The target is small ribosomal subunit protein bS16 from Roseiflexus castenholzii.

Target sequence: MVTIRLRRTGKTKKPSYRLVVADSRAPRDGRFIEIVGHYNPVRQPKELNVKADRVRYWLGVGAQPSETVVRLLKQVGVLDADGKPAPVTPIEG

Starting antibody Fv: VH: QVQLQESGPGLVKPSQTLSLTCSFSGFSLSTSLIAVGWIRQPSGKGLEWLAHISYNDKKHYNPSLKSRLTISKDTSKNQVSLKITSVTAADTAVYFCARGITRTSSFDSWGQGTLVTVSS VL: DIQMTQSTSSLSASVGDRVTITCRASQSIGSGLNWYQQKPGKAVKLLIYWADELESGVPSRFSGSGSGTDYTLTISSLQQEDFATYFCQQHYKKPYTFGQGTKLEIK

Predicted structure:
């Protein structure tokens, strides 16, 4: 099963996280398929950056976000209040 | 082992179309989460990202040059091509191709580059 | 477009020195930053991705840090082979953009 979860990347006493796509059987801080974002809860202001198109791709192919990731994806508008994919206007590229 | 090599015309006259080819080995563009891109460096200046094409044929262009750029791939030949129309002296640069890795959002392998000069 | 500024264009240092190279983004890029090494006549080499992740095969004397708009590359004990030009690159938003480079020269 493919999941979207937090991987700790901060050094001693400074927690920060990568949002990663990984196999659910992989160790939490181990192997990953793709890094899709970064979360720094202690920075002021709090830092949360999500590669929205990559997350939408993985959700569309059945990846299961952890409860914490669901909350973060709601904050950035990738998921709506019900946890369903929210519409976004793509940036023309 | 991964290798990329650029080939191009060396000299191009203003207003003509510049055509570049990246030939690579050690990987395939049919592999998931892989891309090939083009970056250029004018003499004594910084690097400028131009375009990349992904394994799933999605194309991304630098908006400042988008109207002049065309990227394409030939997966069976392990080649990626870039065309730049209506060239000027500002297009004189060393042109690099590089493998893009979606897993880490990086260009992990680069060719050595090919110089293209736009001159009358 | 996100402008990447490396305020120092050239640094002189000796083998064994601790060197820091800085990179500033015109807006927050959320650790979406890579570092590359360029030597004349050689292919560009990826050193660091996502601000602080060391690429496989890169010596541990290289490290990256920073967040928001301010990022650094550190070489803890400079070696002869480290004299090169170093570029930062953001991947937060297209177009991807590079710093102008910092040339590290032997003193």
């Amino acid at each position: 099963m493919v999941t979207i979860r937090l991987r700790r990347t901060g050094k001693t006493k400074k927690p920060s996280y990568r949002l990663v796509v990984a196999d659910s059987r992989a160790p939490r801080d181990g192997r990953f398929i793709e890094i899709v974002g970064h979360y720094n809860p202690v920075r002021q202001p709090k830092e949360l950056n999500v590669k929205a198109d990559r997350v939408r791709y993985w959700l569309g192919v059945g990846a299961q976000p952890s409860e914490t990731v669901v909350r973060l994806l709601k904050q950035v508008g990738v998921l709506d209040a019900d946890g369903k994919p929210a519409p976004v206007t793509p940036i023309e590229g | 082992q991964v290798q990329l090599q650029e080939s191009g015309p060396g000299l191009v006259k203003p207003s003509q179309t510049l055509s570049l080819t990246c030939s690579f080995s050690g990987f395939s563009l049919s592999t998931s989460l892989i891309a090939v891109g083009w970056i250029r460096q004018p003499s004594g200046k910084g690097l400028e990202w131009l375009a990349h094409i992904s394994y799933n044929d999605k194309k991304h262009y630098n908006p400042s040059l988008k109207s002049r750029l065309t990227i394409s791939k030939d997966t069976s030949k392990n080649q990626v091509s870039l065309k730049i129309t209506s060239v000027t002296a500002a297009d004189t640069a060393v042109y690099f191709c590089a493998r893009g890795i979606t897993r880490t959002s990086s260009f992990d392998s680069w060719g050595q580059g090919t110089l293209v000069t736009v001159s009358s | 477009d996100i402008q990447m500024t490396q305020s120092t264009s050239s640094l002189s240092a000796s083998v064994g020195d601790r060197v820091t190279i800085t990179c500033r983004a015109s807006q927050s890029i959320g650790s979406g930053l890579n570092w590359y090494q360029q030597k004349p006549g050689k292919a560009v080499k990826l050193l660091i991705y996502w601000a602080d992740e060391l690429e496989s095969g890169v010596p541990s004397r290289f490290s990256g840090s920073g967040s928001g708009t301010d990022y650094t590359l550190t070489i803890s004990s400079l070696q002869q082979e480290d004299f090169a030009t170093y570029f930062c690159q953001q991947h937060y938003k297209k177009p991807y953009t590079f710093g102008q480079g910092t040339k590290l020269e032997i003193k």

Nothing here is measured: every structure and every effect on binding is a computational prediction.

We begin with light Ser31Gly and Glu53Asp, numbering each chain sequentially, and with these mutations the antibody is predicted to bind less strongly. Light Ser31 rests against target His38, a contact glycine gives up. Light Glu53 forms salt bridges with target Arg7 and Arg18, while the shorter aspartate reaches only Arg18. Either loss could matter, and the starting antibody remains our working design.

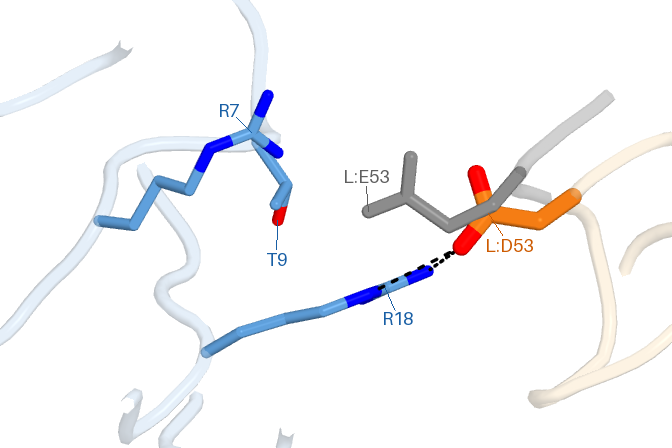
Light Glu53Asp near target Arg7, Thr9 and Arg18, with the old side chain gray, the new one orange and target residues blue. The close-ups each come from a single predicted structure, whose polar contacts are dashed; the text follows the consensus of the predictions, so the two can differ.

Given heavy Leu33Ile and light Ser31Gly, we expect diminished binding. The leucine grazes four target residues, the isoleucine only Glu34. Light Gly31 again lets go of target His38, and heavy Thr102 comes away from target Arg54. New contacts elsewhere apparently fail to compensate, so we keep neither mutation.

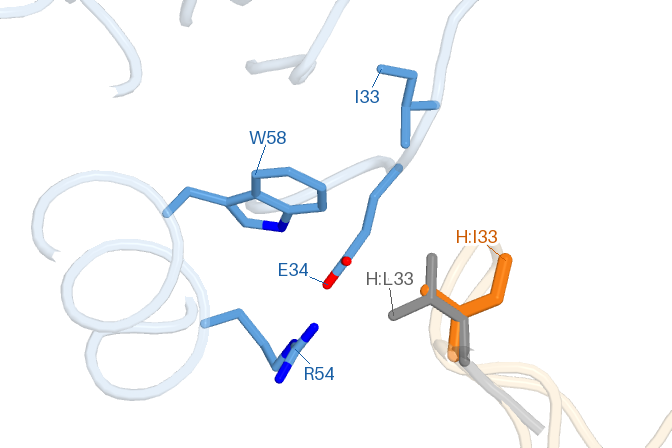
Heavy Leu33Ile with target Ile33, Glu34, Arg54 and Trp58.

For light Glu53Leu and His91Asp, the computed outcome against the working design is a large loss, with no reliable placement on the target. Leucine cannot replace the glutamate's salt bridges to target Arg7 and Arg18, and aspartate replaces a histidine that hydrogen-bonds to target Lys51. We cannot divide the blame, and we drop both.

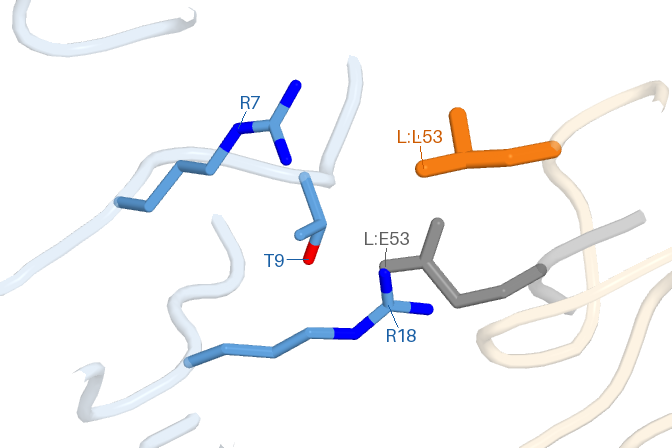
Light Glu53Leu with target Arg7, Thr9 and Arg18.

In the next round, our calculations indicate that heavy Leu33Gly with light Gly30Ser favors complex formation. Where light Gly30 only brushes the target, serine settles against Glu47 and Asn49, with a backbone hydrogen bond to the latter. Heavy Gly33 holds no contact itself, but heavy Tyr55 and Thr102 gain hydrogen bonds to target Arg54 and Glu34, respectively, perhaps because removing the leucine makes room. Both mutations enter the working design.

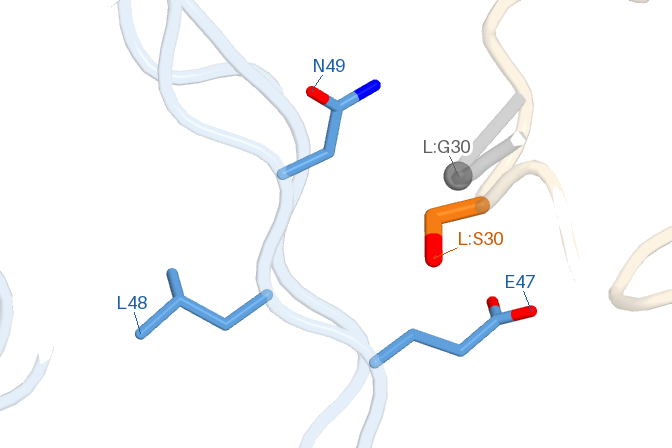
Light Gly30Ser beside target Glu47, Leu48 and Asn49.

Once heavy Ile101Thr and Thr104Val are introduced, the antibody becomes a much weaker binder in the model. Neither position has a steady target contact, before or after. Yet heavy Tyr55, Thr102 and Arg103 lose their respective hydrogen bonds to target Arg54, Glu34 and Ile35, which suggests a change in the shape of the third heavy loop. We leave this pair behind.

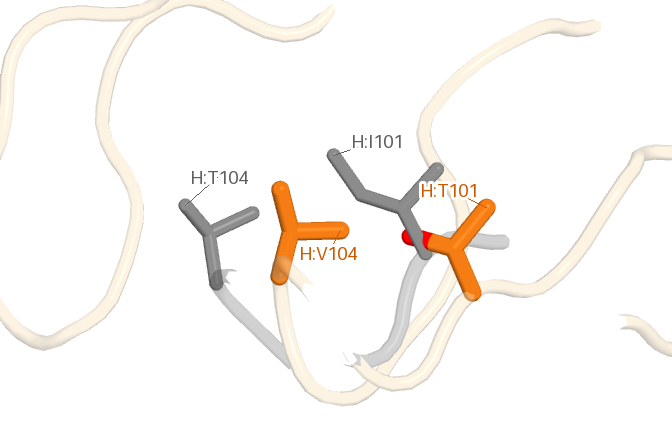
Heavy Ile101Thr and Thr104Val, with no target residue close enough to draw.

Now consider heavy Ile101Val with light Ser31Gly and Lys94Tyr, which together leave predicted binding about the same. Light position 31 loses its hydrogen bond and packing with target His38, while light Tyr94 comes to lie against target Gly93. Heavy position 101 stays out of contact. Gains and losses may cancel, and the working design stands.

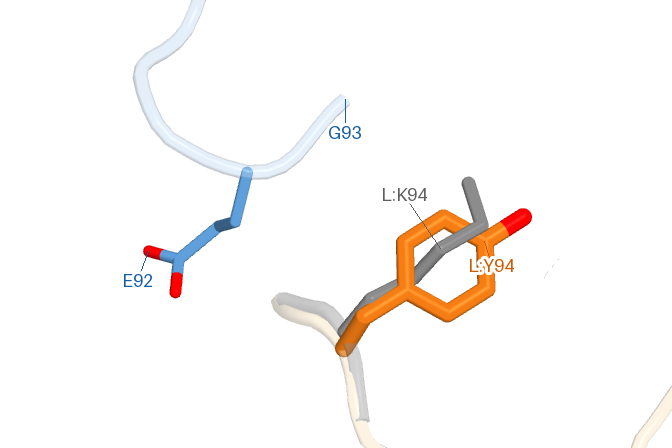
Light Lys94Tyr near target Glu92 and Gly93.

If we make heavy Ser105Gln and light His91Tyr, the antibody is predicted to bind far less strongly. Light His91 hydrogen-bonds to target Lys51, and heavy Ser105 lies just within reach of that same lysine. Both replacements are larger and may crowd this spot, though the new complex is too uncertain to tell us. Neither is kept.

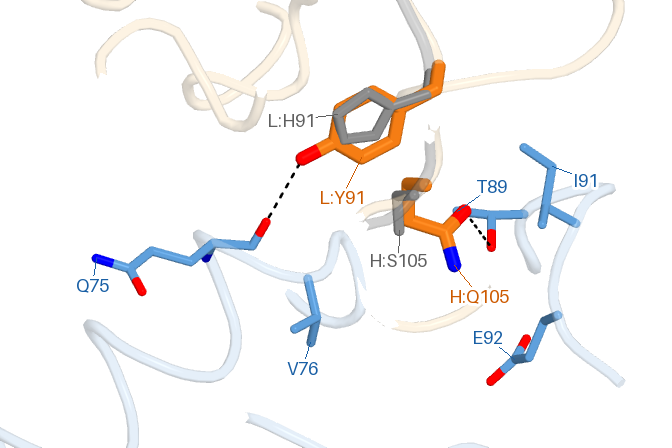
Heavy Ser105Gln and light His91Tyr, with the old binder laid onto the new pose near target Gln75, Val76, Thr89, Ile91 and Glu92.

Given heavy His60Arg and Ile101Thr plus light Lys94Tyr, the model expects slightly improved binding. None of the new side chains steadily touches the target. A hydrogen bond appears between heavy Ser32 and target Tyr57, but the contacts do not show which mutation helps. We carry all three forward. Since heavy Thr101 is tolerated here, Thr104Val looks the likelier cause of the loss in round five.

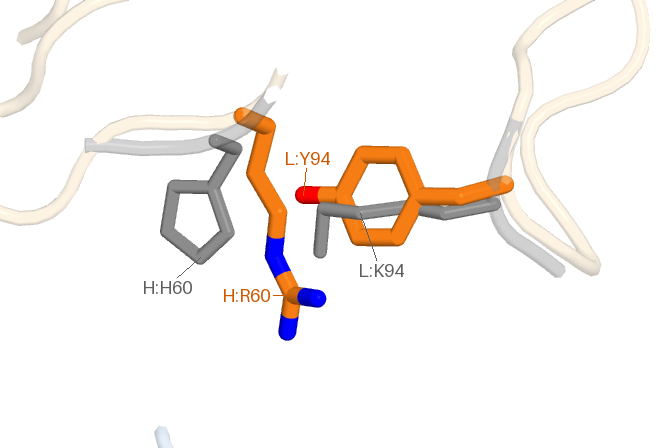
Heavy His60Arg and light Lys94Tyr, with no target residue near enough to show.

The predicted outcome for heavy Thr102Asn with light Trp50Tyr and Tyr92Leu is a large loss. Light Trp50 spreads its broad ring across target Arg18, Ile35, Gly37, His38, Asn49 and Lys51, whereas the smaller tyrosine covers only Arg18 and Ile35. Heavy Asn102 still touches target Glu34 and Arg54, but without threonine's hydrogen bonds. Light Leu92 preserves the contact with target Asn49, so the other two mutations are the stronger suspects. All three are discarded.

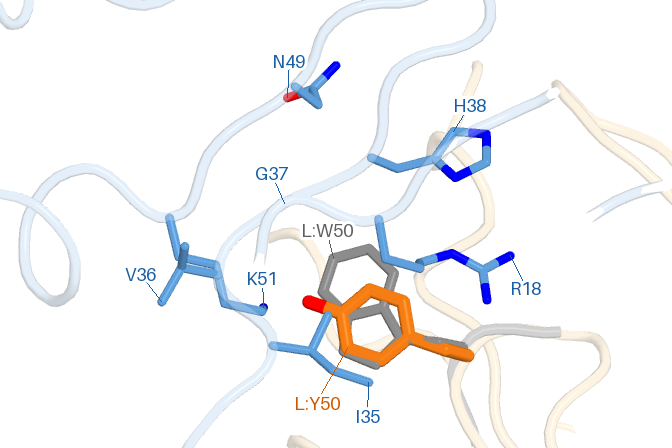
Light Trp50Tyr with target residues including Arg18, Ile35, His38 and Lys51.

Our calculations next indicate that light Ser30Leu with Glu53Thr strongly disfavors complex formation. No trustworthy arrangement emerges, so we reason from the old contacts. Leucine may be too bulky where serine meets target Glu47 and Asn49, and threonine offers no charge to target Arg7 and Arg18. The working design is unchanged.

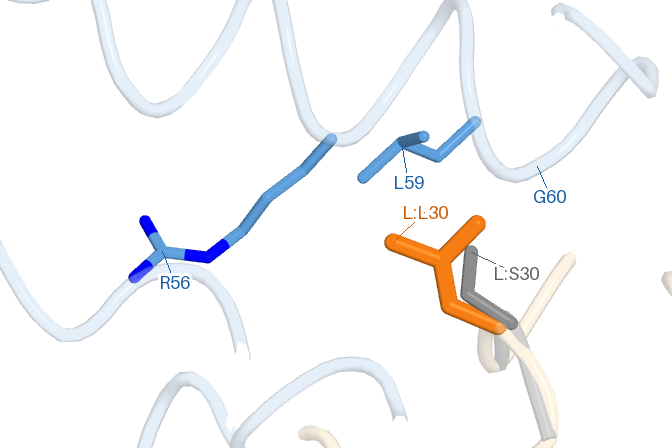
Light Ser30Leu, with the old binder laid onto the new pose near target Arg56, Leu59 and Gly60.

Once heavy Ser105Asp and light Ile29Thr and Tyr92Thr go in, we have a much weaker predicted binder, with no dependable docking. Beforehand, heavy Ser105 skims target Ile35 and Lys51, while light Ile29 grazes target Asn49 and light Tyr92 leans on it. A charge beside the hydrophobic target Ile35 could be costly, but that is conjecture. We keep none of them.

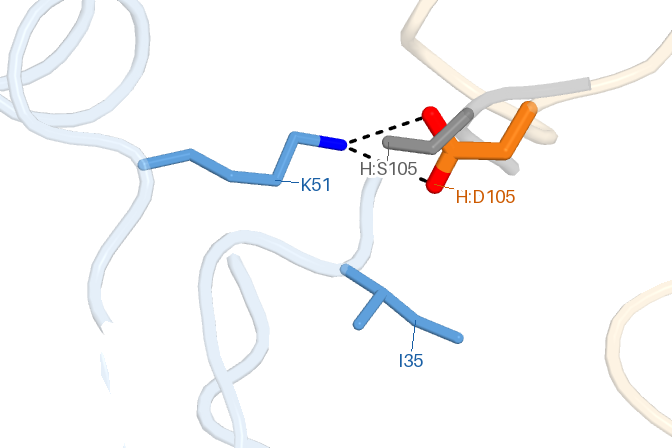
Heavy Ser105Asp with target Ile35 and Lys51.

Consider heavy Arg103Val with light Glu53Tyr, a pair that greatly worsens modelled binding and leaves the antibody's placement uncertain. Heavy Arg103 lies against target Phe32 and pairs backbone to backbone with target Ile35, an arrangement a short, branched valine may disturb. Tyrosine, meanwhile, removes the charge facing target Arg7 and Arg18. We set both aside.

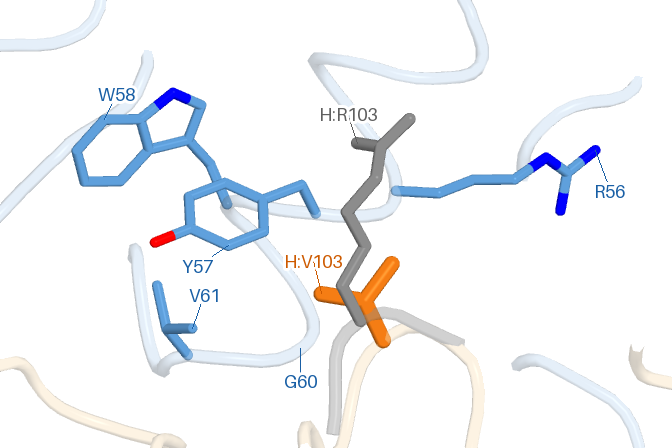
Heavy Arg103Val, with the old binder laid onto the new pose near target Arg56, Tyr57, Trp58, Gly60 and Val61.

If we introduce heavy Gly33Tyr and Gly100Phe with light Ser31Gly, the antibody is expected to bind slightly more strongly. Heavy Tyr33 only skims the target, heavy Phe100 has no steady contact, and light Gly31 gives up target His38. The benefit may be indirect: heavy Ser32 gains contacts with target Arg54 and Tyr57, and heavy Arg60 forms a salt bridge with target Asp53, although heavy Tyr55 and Arg103 each lose a contact. This becomes the working design.

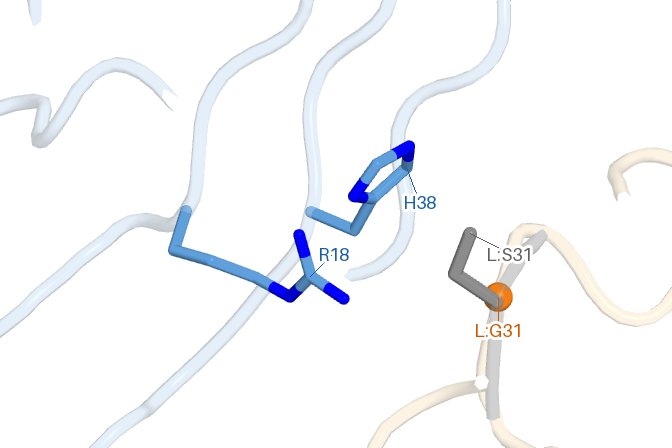
Light Ser31Gly near target Arg18 and His38.

Given heavy Thr101Val and Thr104Tyr, the model expects diminished binding. Heavy position 101 remains out of contact, while the tyrosine newly reaches target Phe32, and salt bridges form elsewhere to target Glu92. But heavy Arg103 slips off target Glu34, and light Trp50 loses its packing against target Arg18. The new contacts apparently do not repay that disturbance, so we pass on both.

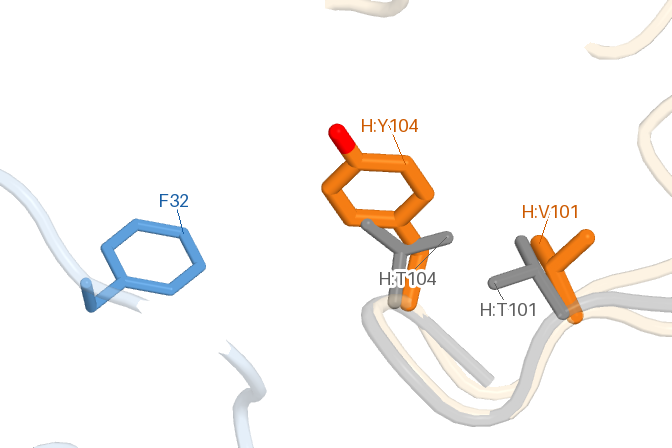
Heavy Thr104Tyr and Thr101Val with target Phe32.

For light Ser30Asn and Tyr92Thr, the computed outcome is a wash. Light Asn30 keeps the backbone hydrogen bond to target Asn49 but no longer nestles against it, and light Thr92 swaps the tyrosine's packing on that residue for a hydrogen bond. This polar patch seems to accept more than one arrangement. The working design stays put.

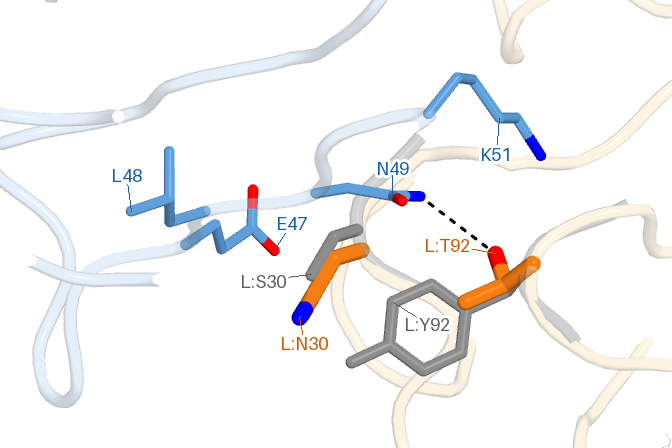
Light Ser30Asn and Tyr92Thr with target Glu47, Leu48, Asn49 and Lys51.

Our calculations indicate that two reversions, heavy Tyr33Gly and light Gly31Ser, slightly favor complex formation. Light Ser31 recovers its hydrogen bond and packing with target His38. Heavy Gly33 hardly touches the target, but heavy Tyr55 regains target Arg54, and heavy Arg103 regains target Phe32. We keep both. Only heavy Gly100Phe now separates us from the round-eight design, so it appears helpful, though no direct contact explains why.

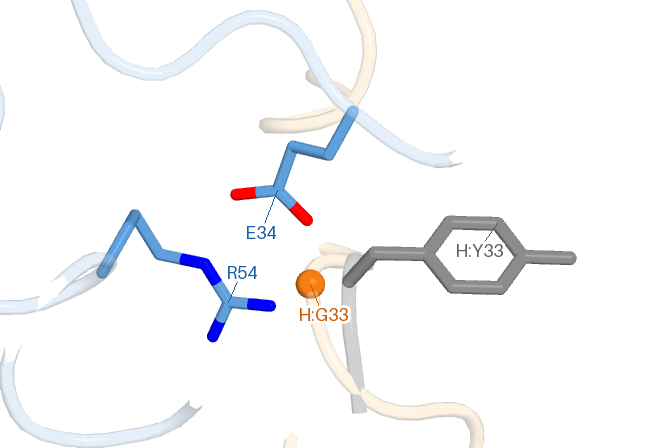
Heavy Tyr33Gly near target Glu34 and Arg54.

Once heavy Tyr55Gln and light Gly32His are introduced, the antibody becomes a weaker binder by prediction. Glutamine loses the tyrosine's hydrogen bond to target Arg54. Histidine presses against target Asn49, which glycine only brushes, and may displace its neighbors: despite new hydrogen bonds there, light Ser30 loses its backbone bond, and both it and light Trp50 lose packing on that asparagine. Neither mutation stays.

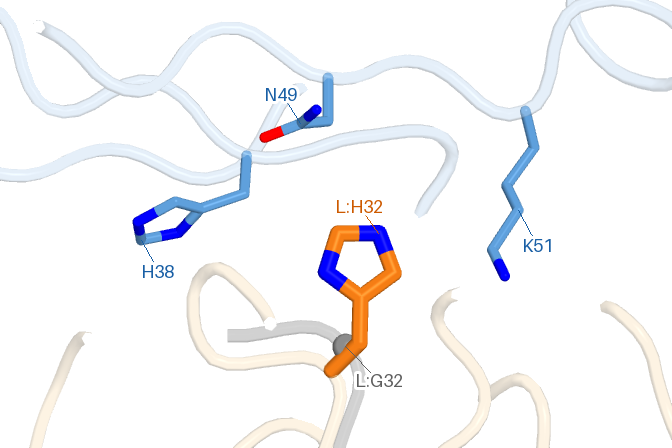
Light Gly32His with target His38, Asn49 and Lys51.

Consider light Ser30Asn with Asp52Ser, which together worsen predicted binding. Light Asn30 retains the contacts with target Glu47 and Asn49, while light Ser52 reduces a salt bridge with target Arg18 to a hydrogen bond. Since the asparagine is tolerated in round fifteen, the missing charge is the likelier cause. We adopt neither.

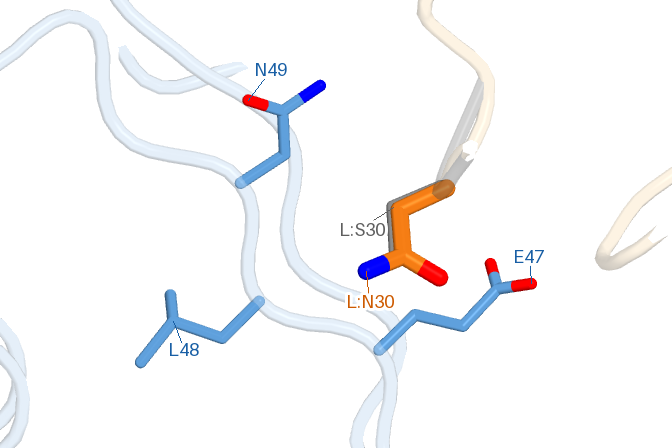
Light Ser30Asn beside target Glu47, Leu48 and Asn49.

The best design overall is therefore the one from round sixteen, with a confidently modelled interface and far better predicted binding than the start. It carries heavy Leu33Gly, His60Arg, Gly100Phe and Ile101Thr, and light Gly30Ser and Lys94Tyr.

Its sequence: VH: QVQLQESGPGLVKPSQTLSLTCSFSGFSLSTSGIAVGWIRQPSGKGLEWLAHISYNDKKRYNPSLKSRLTISKDTSKNQVSLKITSVTAADTAVYFCARFTTRTSSFDSWGQGTLVTVSS VL: DIQMTQSTSSLSASVGDRVTITCRASQSISSGLNWYQQKPGKAVKLLIYWADELESGVPSRFSGSGSGTDYTLTISSLQQEDFATYFCQQHYKYPYTFGQGTKLEIK

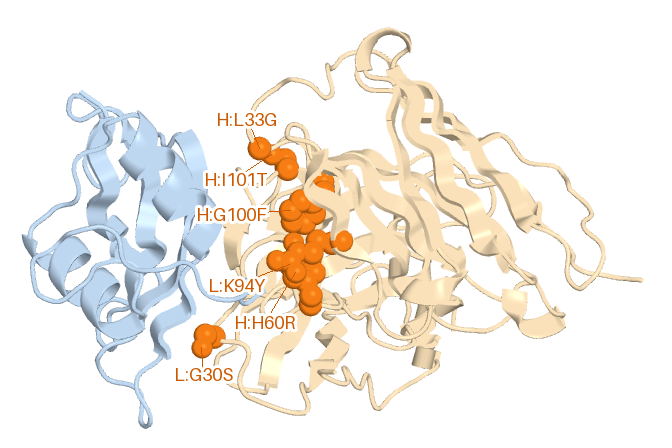
The whole final complex, with the target pale blue, the binder pale orange and side chains that differ from the start as orange spheres.

So what does this target want? Because the mutations come in groups, our reading of single positions is an inference. On the light chain, the predictions favor a broad tryptophan at 50 across the target's strands, with aspartate at 52 facing target Arg18 and the longer glutamate at 53 reaching both Arg7 and Arg18. They favor small polar residues at light 30 and 31 for target Glu47, Asn49 and His38, and histidine at light 91 for target Lys51. On the heavy chain, they favor hydrogen bonds from Ser32, Tyr55 and Thr102 to target Arg54, with heavy Arg103 along target Phe32 and Ile35. Heavy Gly33, Phe100 and Thr104 seem to help indirectly.

The predictions disfavor combinations that remove either light-chain acid, shrink the tryptophan, add much bulk at light 30 or 32, or replace light His91, heavy Thr104 or heavy Ser105. Even a residue that hardly meets the target may be holding a useful neighbor in place.